# A minibinder against a bacterial DUF4258 domain-containing protein

The surface covered by this 86-residue minibinder centred on a helix of the target, a bacterial DUF4258 domain-containing protein, and extended onto neighbouring strands and loops. It mixed polar, acidic and hydrophobic side chains. All structures and outcomes here are a model's predictions, plausible but never tested by experiment.

Target sequence: MINHILSLIDNNEYYITQHAHIEMYEELYTIEDVILGIKNGEIIEQYPEHKRGPCCLISGKTNKNRPIHIVTTTTQEKLIIITVYEPTKPKWISPTKRG

Starting binder: DELEEDLEEEDEARGGRRRRRRRLRKLLDAVDRYISDGNLRGLKKFFKKLPKNEIHFVRYYVEHIFNHSPDAAAFIAAIIEEILAR

Here is the predicted structure of the unmutated complex.
Amino acid sequence: MINHILSLIDNNEYYITQHAHIEMYEELYTIEDVILGIKNGEIIEQYPEHKRGPCCLISGKTNKNRPIHIVTTTTQEKLIIITVYEPTKPKWISPTKRG
Amino acid sequence: DELEEDLEEEDEARGGRRRRRRRLRKLLDAVDRYISDGNLRGLKKFFKKLPKNEIHFVRYYVEHIFNHSPDAAAFIAAIIEEILAR
């Protein structure tokens, strides 16, 4: 799963949804932040029953060591980046642990 | 929780943030329509009417749509530079 995601990123095979663009604008993340977060991140949750198809939550960090969560599809020929956000309390007590 | 809320893309109960997100979504919906219709003249006119603080938000979205078309991305960038020079 992670190797497939990394291969798609390296080949520039991704699509960022409207919702993800809005979240990135609100949270001050760039596309470079998202790409780096995926490349250095780990899959911490999986959502096999999602209406856009199977997807997962990746927890990574930006170049400035800022935590970033990326939700992306896992089985398609392009990554569909569904949303991006900063994990914050109280929902996330750490970037990898739910409160 | 956050996943479900993000994927529904509907009204958020956050007051001013909810109104701002609705505005931003409408901007991107308009871009999608111009592109789907092949209406690049309309897209240029749409950019000319944007407030300065929204130009780059819409630009980055358009540039992403044309990610595999450098010529189209360059065309949009030139339009934006023309507008910002005014």
């Amino acid at each position: 799963m992670i190797n497939h995601i990394l291969s798609l990123i390296d080949n520039n095979e991704y699509y960022i949804t409207q919702h993800a663009h809005i979240e990135m604008y609100e949270e001050l993340y760039t596309i470079e932040d998202v790409i780096l977060g995926i490349k250095n991140g780990e899959i911490i949750e999986q959502y096999p029953e999602h209406k856009r198809g199977p997807c997962c939550l990746i927890s990574g960090k930006t170049n400035k060591n800022r935590p970033i969560h990326i939700v992306t599809t896992t089985t398609q020929e392009k990554l569909i980046i569904i949303t991006v956000y900063e994990p914050t309390k109280p929902k996330w007590i750490s970037p990898t642990k739910r409160g | 929780d956050e996943l479900e809320e993000d994927l529904e893309e509907e009204d958020e109960a956050r007051g001013g943030r909810r109104r701002r997100r609705r505005r931003l979504r409408k901007l991107l919906d308009a871009v999608d329509r111009y592109i789907s219709d092949g209406n690049l003249r309309g897209l240029k006119k749409f950019f000319k009417k944007l407030p300065k603080n929204e130009i780059h938000f819409v630009r980055y979205y358009v540039e992403h749509i044309f990610n595999h078309s450098p010529d189209a991305a360059a065309f949009i960038a030139a339009i934006i530079e023309e507008i910002l020079a005014r």

The binder's first helix lay near target H19, H50 and Y85. Its second ran along target Q18, I22 and E26, and its fourth faced target H21 and Y25. Each candidate was made from, and compared with, the best design so far.

## Y60→F and H64→N

With Y60→F and H64→N in the fourth helix, the candidate ranked better and became the best design so far. Y60 had only grazed target H21, whereas phenylalanine, lacking the hydroxyl, packed against the hydrophobic side chains of target M24 and Y25. The smaller N64 gave up histidine's contacts with target Y14, Y15 and I16, but packed against and hydrogen-bonded to target H21. Either mutation could have supplied the gain.

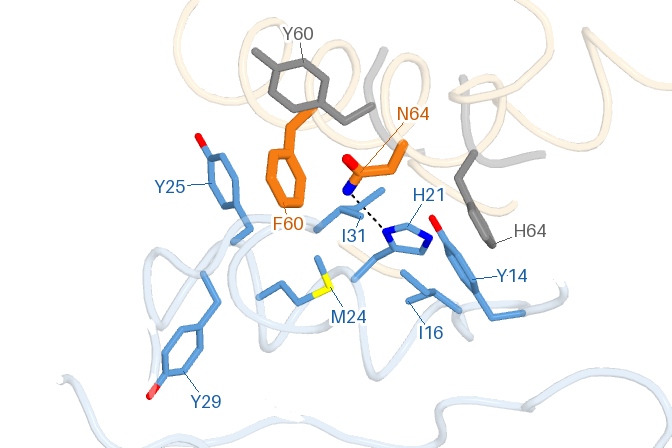
Y60→F and H64→N near target I16, H21, M24 and Y25, with old side chains gray, new ones orange and target residues blue. Dashes in these pictures mark polar contacts in a single prediction; the text goes by what most predictions agree on, which may be fewer bonds.

## D6→Q and E9→Y

The first-helix mutations D6→Q and E9→Y left predicted affinity about the same and were not kept. D6 had merely brushed target K91, and neither replacement found a steady partner. Binder L3 also lost its packing on target Y47, without evident cost.

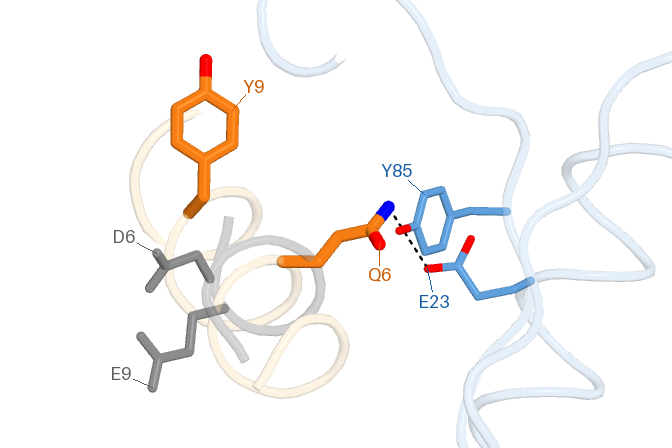
D6→Q and E9→Y with target E23 and Y85.

## F60→E and Y61→M

Combining F60→E with Y61→M made the candidate rank far worse. The model could no longer place the binder reliably, so the new contacts were unknown. These fourth-helix rings had rested on target M24 and Y25 (F60) and target H21 (Y61). A charge against that largely nonpolar patch was a plausible liability, as was losing two rings at once.

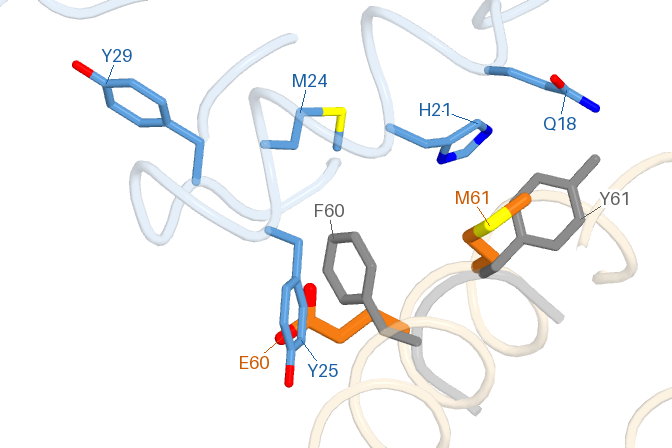
F60→E and Y61→M with target H21, M24 and Y25.

## E4→Y and N64→S

Predicted affinity was lower with E4→Y and N64→S. In the first helix, tyrosine reached target H19 and I82, where glutamate had made no lasting contact. In the fourth, serine only skimmed target H21 and I31. It was probably too short to keep asparagine's hydrogen bond, a loss that may have outweighed the new packing.

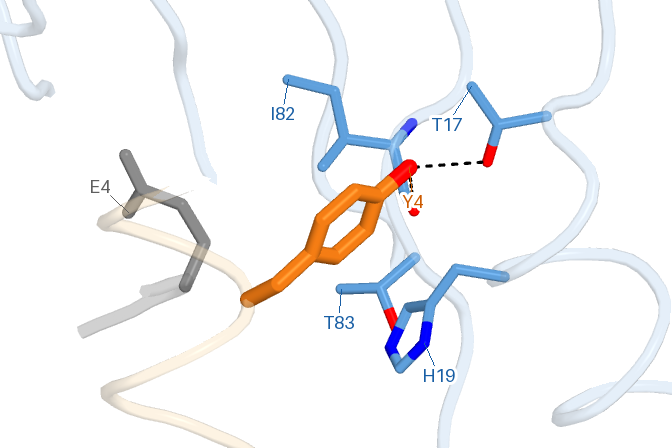
E4→Y with target H19 and I82.

## F57→W and Y61→L

The fourth-helix pair F57→W and Y61→L ranked far worse, yielding no trustworthy arrangement of the complex. F57 had packed against target I22 and Y25, and Y61 against target H21. Tryptophan may have been too bulky, or leucine a poor substitute for a flat ring.

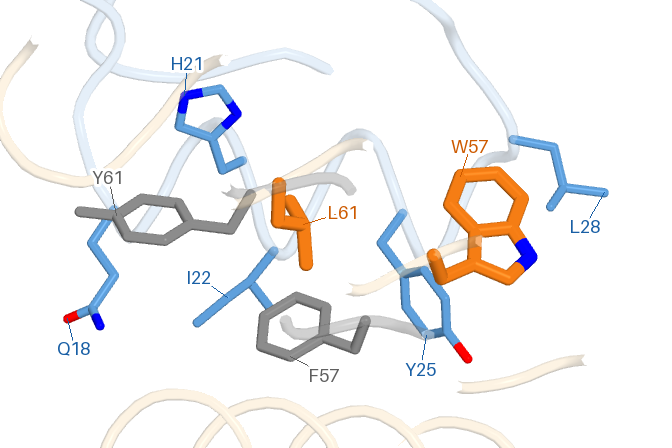
F57→W and Y61→L with target H21, I22 and Y25.

## L3→P and Y61→N

L3→P together with Y61→N sharply lowered predicted affinity, and the binder's placement became uncertain. The mutations replaced a first-helix leucine lying on target Y47 and the fourth-helix ring lying on target H21. Proline can disturb a helix and asparagine offers little packing surface, so both were suspect.

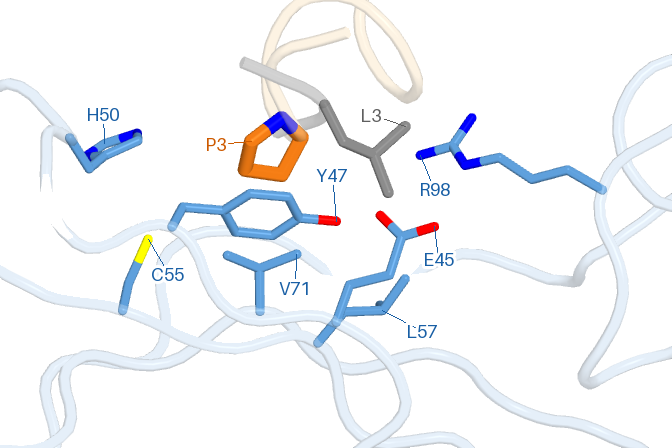
L3→P with target Y47, H50, C55 and V71.

## D11→N and Y61→H

With D11→N and Y61→H, the ranking hardly moved, and the best design so far stood. Asparagine removed a first-helix charge near the acidic target E23 but gained no partner. H61 touched target Y15, Q18 and H21 only lightly, while binder F60 added packing on target I16, H21 and I31 and binder H68 left target N12. Unlike methionine, leucine and asparagine, histidine kept an aromatic ring at position 61, which may explain why it was tolerated.

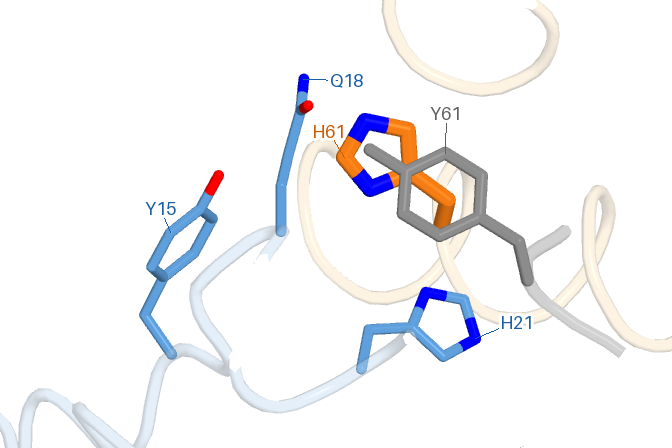
Y61→H with target Y15, Q18 and H21.

## D32→W and F57→M

The candidate carrying D32→W and F57→M ranked far worse, with no dependable binding geometry. D32, in the second helix, had hydrogen-bonded to target Q18, a role that a bulky indole could hardly copy. Flexible methionine may also have covered target I22 and Y25 less well than the ring of F57.

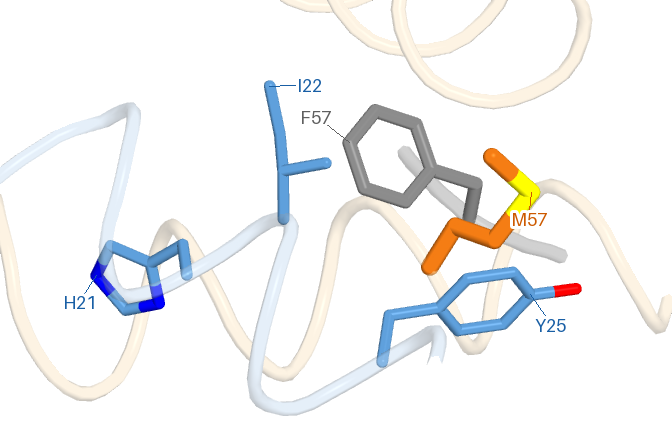
F57→M with target H21, I22 and Y25.

## E8→R and R17→H

E8→R and R17→H gave a lower predicted affinity. Position 8, in the first helix, had no steady target contact with either charge. In the second helix, histidine lost arginine's faint contact with target E26, while binder F60 gained packing on target H21. Less positive charge near target E26 may have mattered, but these small changes did not clearly explain the result.

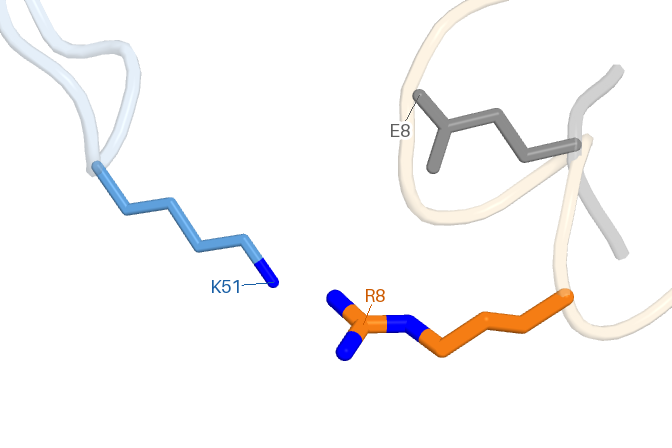
E8→R with target K51.

## L3→V and N64→H

After L3→V and N64→H, the candidate ranked worse. The binder shifted, and the shorter valine grazed target H50 instead of packing on target Y47. The restored histidine lay against target I31, without asparagine's hydrogen bond to target H21. As with serine, losing that bond accompanied a decline, though neither substitution was tested alone.

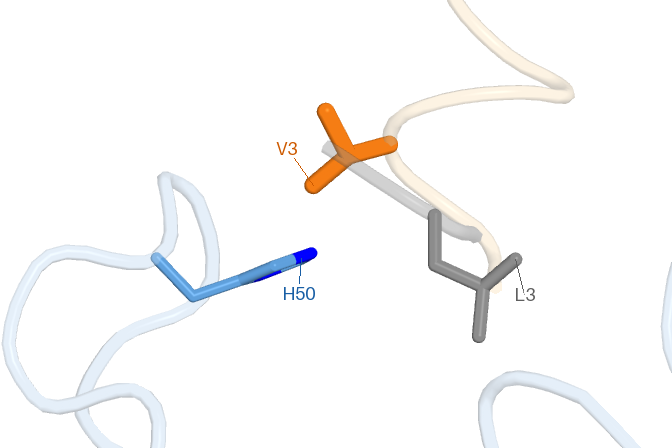
L3→V with target H50.

## D1→E and E10→Q

Predicted affinity was essentially unchanged by D1→E and E10→Q, which were set aside. The binder moved, and its previously unengaged N-terminal residue packed on target Y47, K91 and R98, with a salt bridge to R98 and a backbone hydrogen bond to target Y85. Nearness to the acidic target E45, and lost packing between binder R21 and target E26, may have offset this. Position 10 in the first helix remained without a partner.

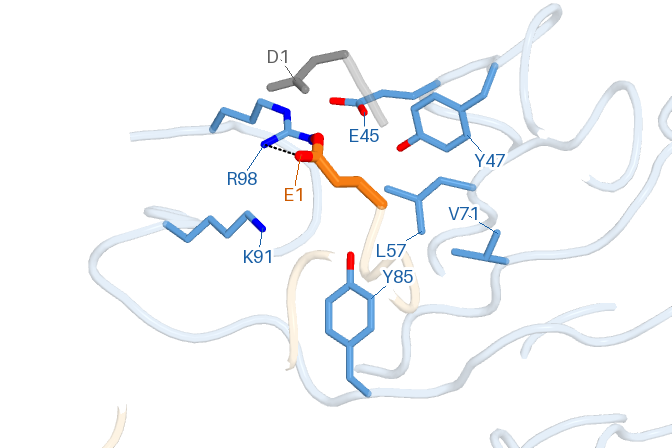
D1→E with target E45, Y47, Y85, K91 and R98.

## D6→A and D29→K

A far worse ranking followed D6→A and D29→K. Position 6 traded one marginal contact, with target K91, for others with target H19 and T83. In the second helix, D29 had hydrogen-bonded to target Q18, which lysine scarcely touched. Replacing this short acceptor with a long, positive side chain seemed the likelier cause.

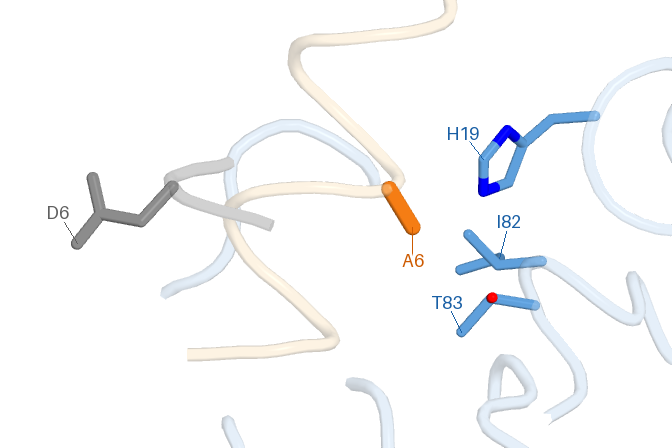
D6→A with target H19, I82 and T83.

## E4→K and L24→M

The mutations E4→K and L24→M lowered predicted affinity. Neither glutamate nor lysine at position 4 engaged the target. In the second helix, methionine packed on target I22 as leucine had, but binder R21 lost its packing on target E26. Leucine's branched shape may have fitted better, although the contacts offered little explanation.

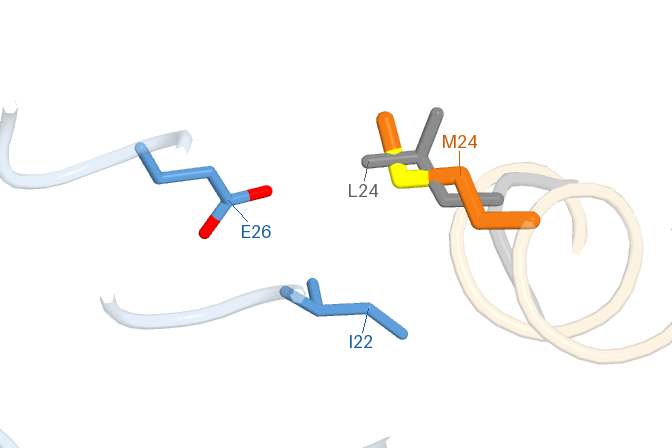
L24→M with target I22 and E26.

## E9→Y and N67→Y

Pairing E9→Y with N67→Y produced a candidate that ranked better and became the best design so far. In the loop after the fourth helix, N67 had packed only on target I31, whereas the broader tyrosine covered target I31, E32 and I35. The binder shifted, its D1 gaining a salt bridge to target R98 and its R21 losing packing on target E26. Y9 again made no steady contact, so Y67 was the more plausible contributor.

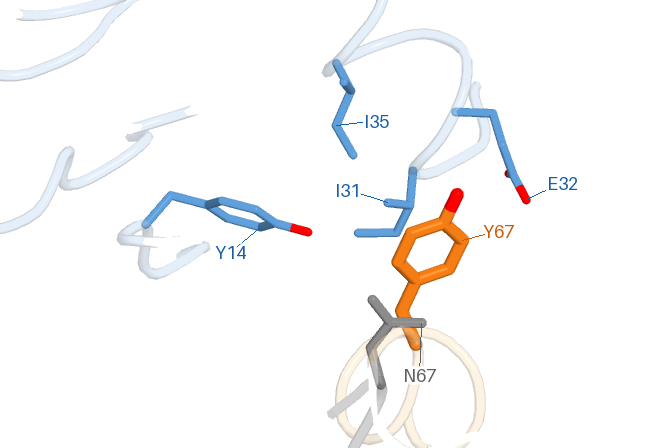
N67→Y with target I31, E32 and I35.

## R17→K and L24→F

Predicted affinity fell steeply with R17→K and L24→F in the second helix. Lysine still touched target E26, but the salt bridge moved to target E27. Phenylalanine reached target Y25 as well as I22. The binder shifted, and although its F60 gained packing, its F57 left target I22, its R20 lost a salt bridge to target E26, and its D1 left target R98. The larger ring may have crowded its neighbours.

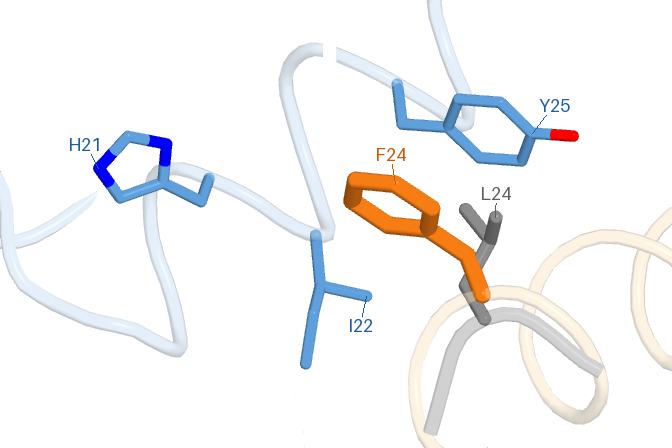
L24→F with target H21, I22 and Y25.

## E2→P and D6→Q

E2→P and D6→Q raised predicted affinity, making this candidate the best design so far. Proline, often tolerated at the start of a helix, gave up glutamate's packing on target Y85 and only brushed target E45, Y47 and R98. Previously unengaged, position 6 now packed on target Y85. Binder L7 reached target I82, and binder E10 hydrogen-bonded to target H19 despite approaching the acidic target E23, while binder D1 lost target R98. D6→Q had brought no gain in its earlier pairing, so the first helix perhaps needed both mutations to settle this way.

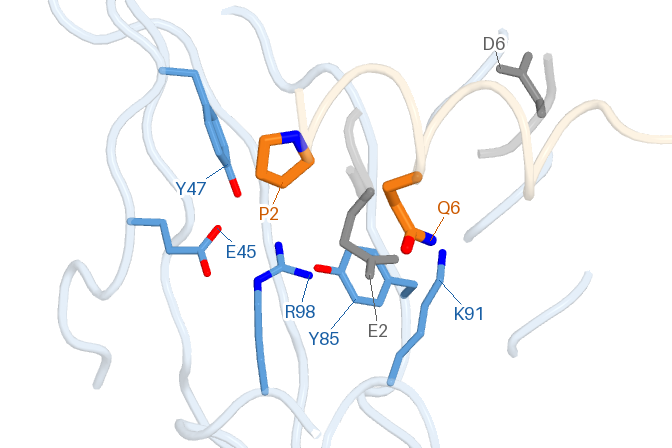
E2→P and D6→Q with target E45, Y47, Y85 and R98.

## L3→D and R21→N

With L3→D and R21→N, the candidate ranked worse. L3 had nestled among target Y47, H50, C55 and V71, a largely nonpolar site ill suited to aspartate, which only grazed target Y85. In the second helix, neutral asparagine lost arginine's salt bridges to target E23 and E26 and its packing on target I22. The binder shifted, also breaking the contacts of its Q6 and L7 and the hydrogen bond of its E10.

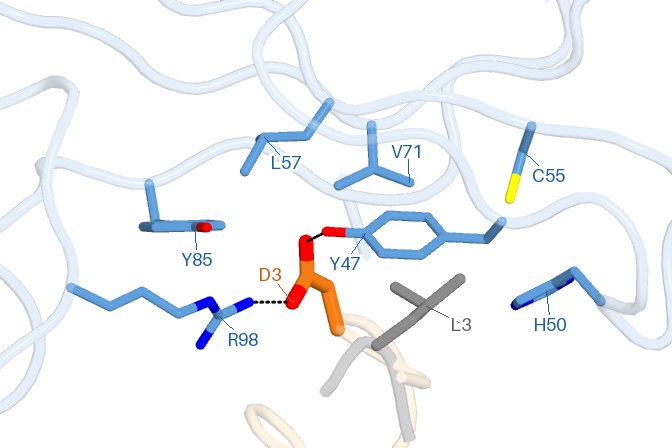
L3→D with target Y47, H50, C55 and V71.

## L24→F and F66→N

Predicted affinity was much lower with L24→F and F66→N. F24 again spanned target I22 and Y25. F66, in the fourth helix, had no steady target contact, and asparagine just reached target N12. Binder L7 gained packing on target H19, but binder N64 lost its hydrogen bond to target H21, and binder Y67 left target I31 and E32. Two steep declines implicated F24, though F66 may also have supported the binder's own fold.

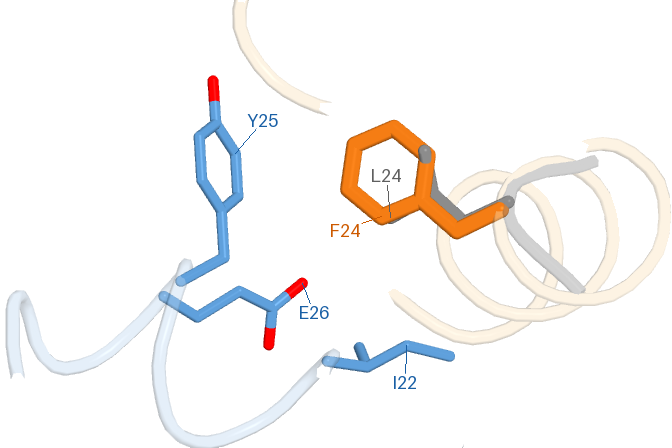
L24→F with target I22, Y25 and E26.

## What this target wants from a binder

The best design overall carried E2→P, D6→Q, E9→Y, Y60→F, H64→N and N67→Y. It ranked far better than the start, with a confidently predicted interface.

Final binder: DPLEEQLEYEDEARGGRRRRRRRLRKLLDAVDRYISDGNLRGLKKFFKKLPKNEIHFVRFYVENIFYHSPDAAAFIAAIIEEILAR

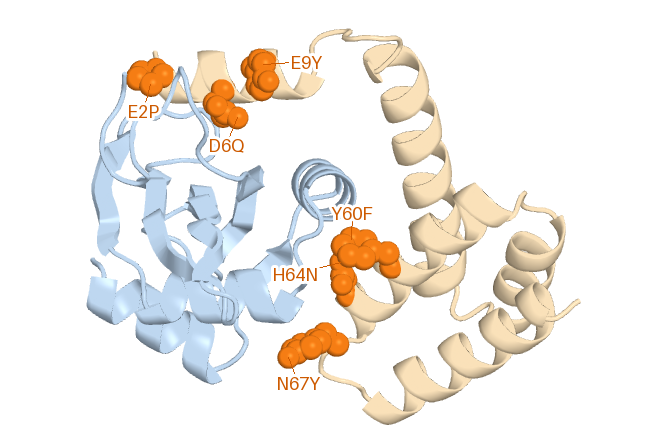
The final complex, with the target pale blue, the binder pale orange and side chains that differ from the start as orange spheres.

Because mutations came in pairs, individual preferences remained inferences. At the centre, the predictions favored aromatic side chains at binder positions 57, 60 and 61 against target H21, I22, M24 and Y25, with leucine at 24 on target I22. Polar partners surrounded these: binder N64 for target H21, binder D29 and D32 for target Q18, and binder R17, R20 and R21 for target E26, with R21 also reaching target E23.

At one edge, the predictions favored binder L3 in the site around target Y47 and V71, with binder Q6 on target Y85 and binder L7 on target I82. At the other, they favored binder Y67 across target I31, E32 and I35. They disfavored charge at binder positions 3 and 60, extra bulk at 24 and 57, loss of the ring at 57 or 61, and removal of the hydrogen bonds to target Q18 and H21.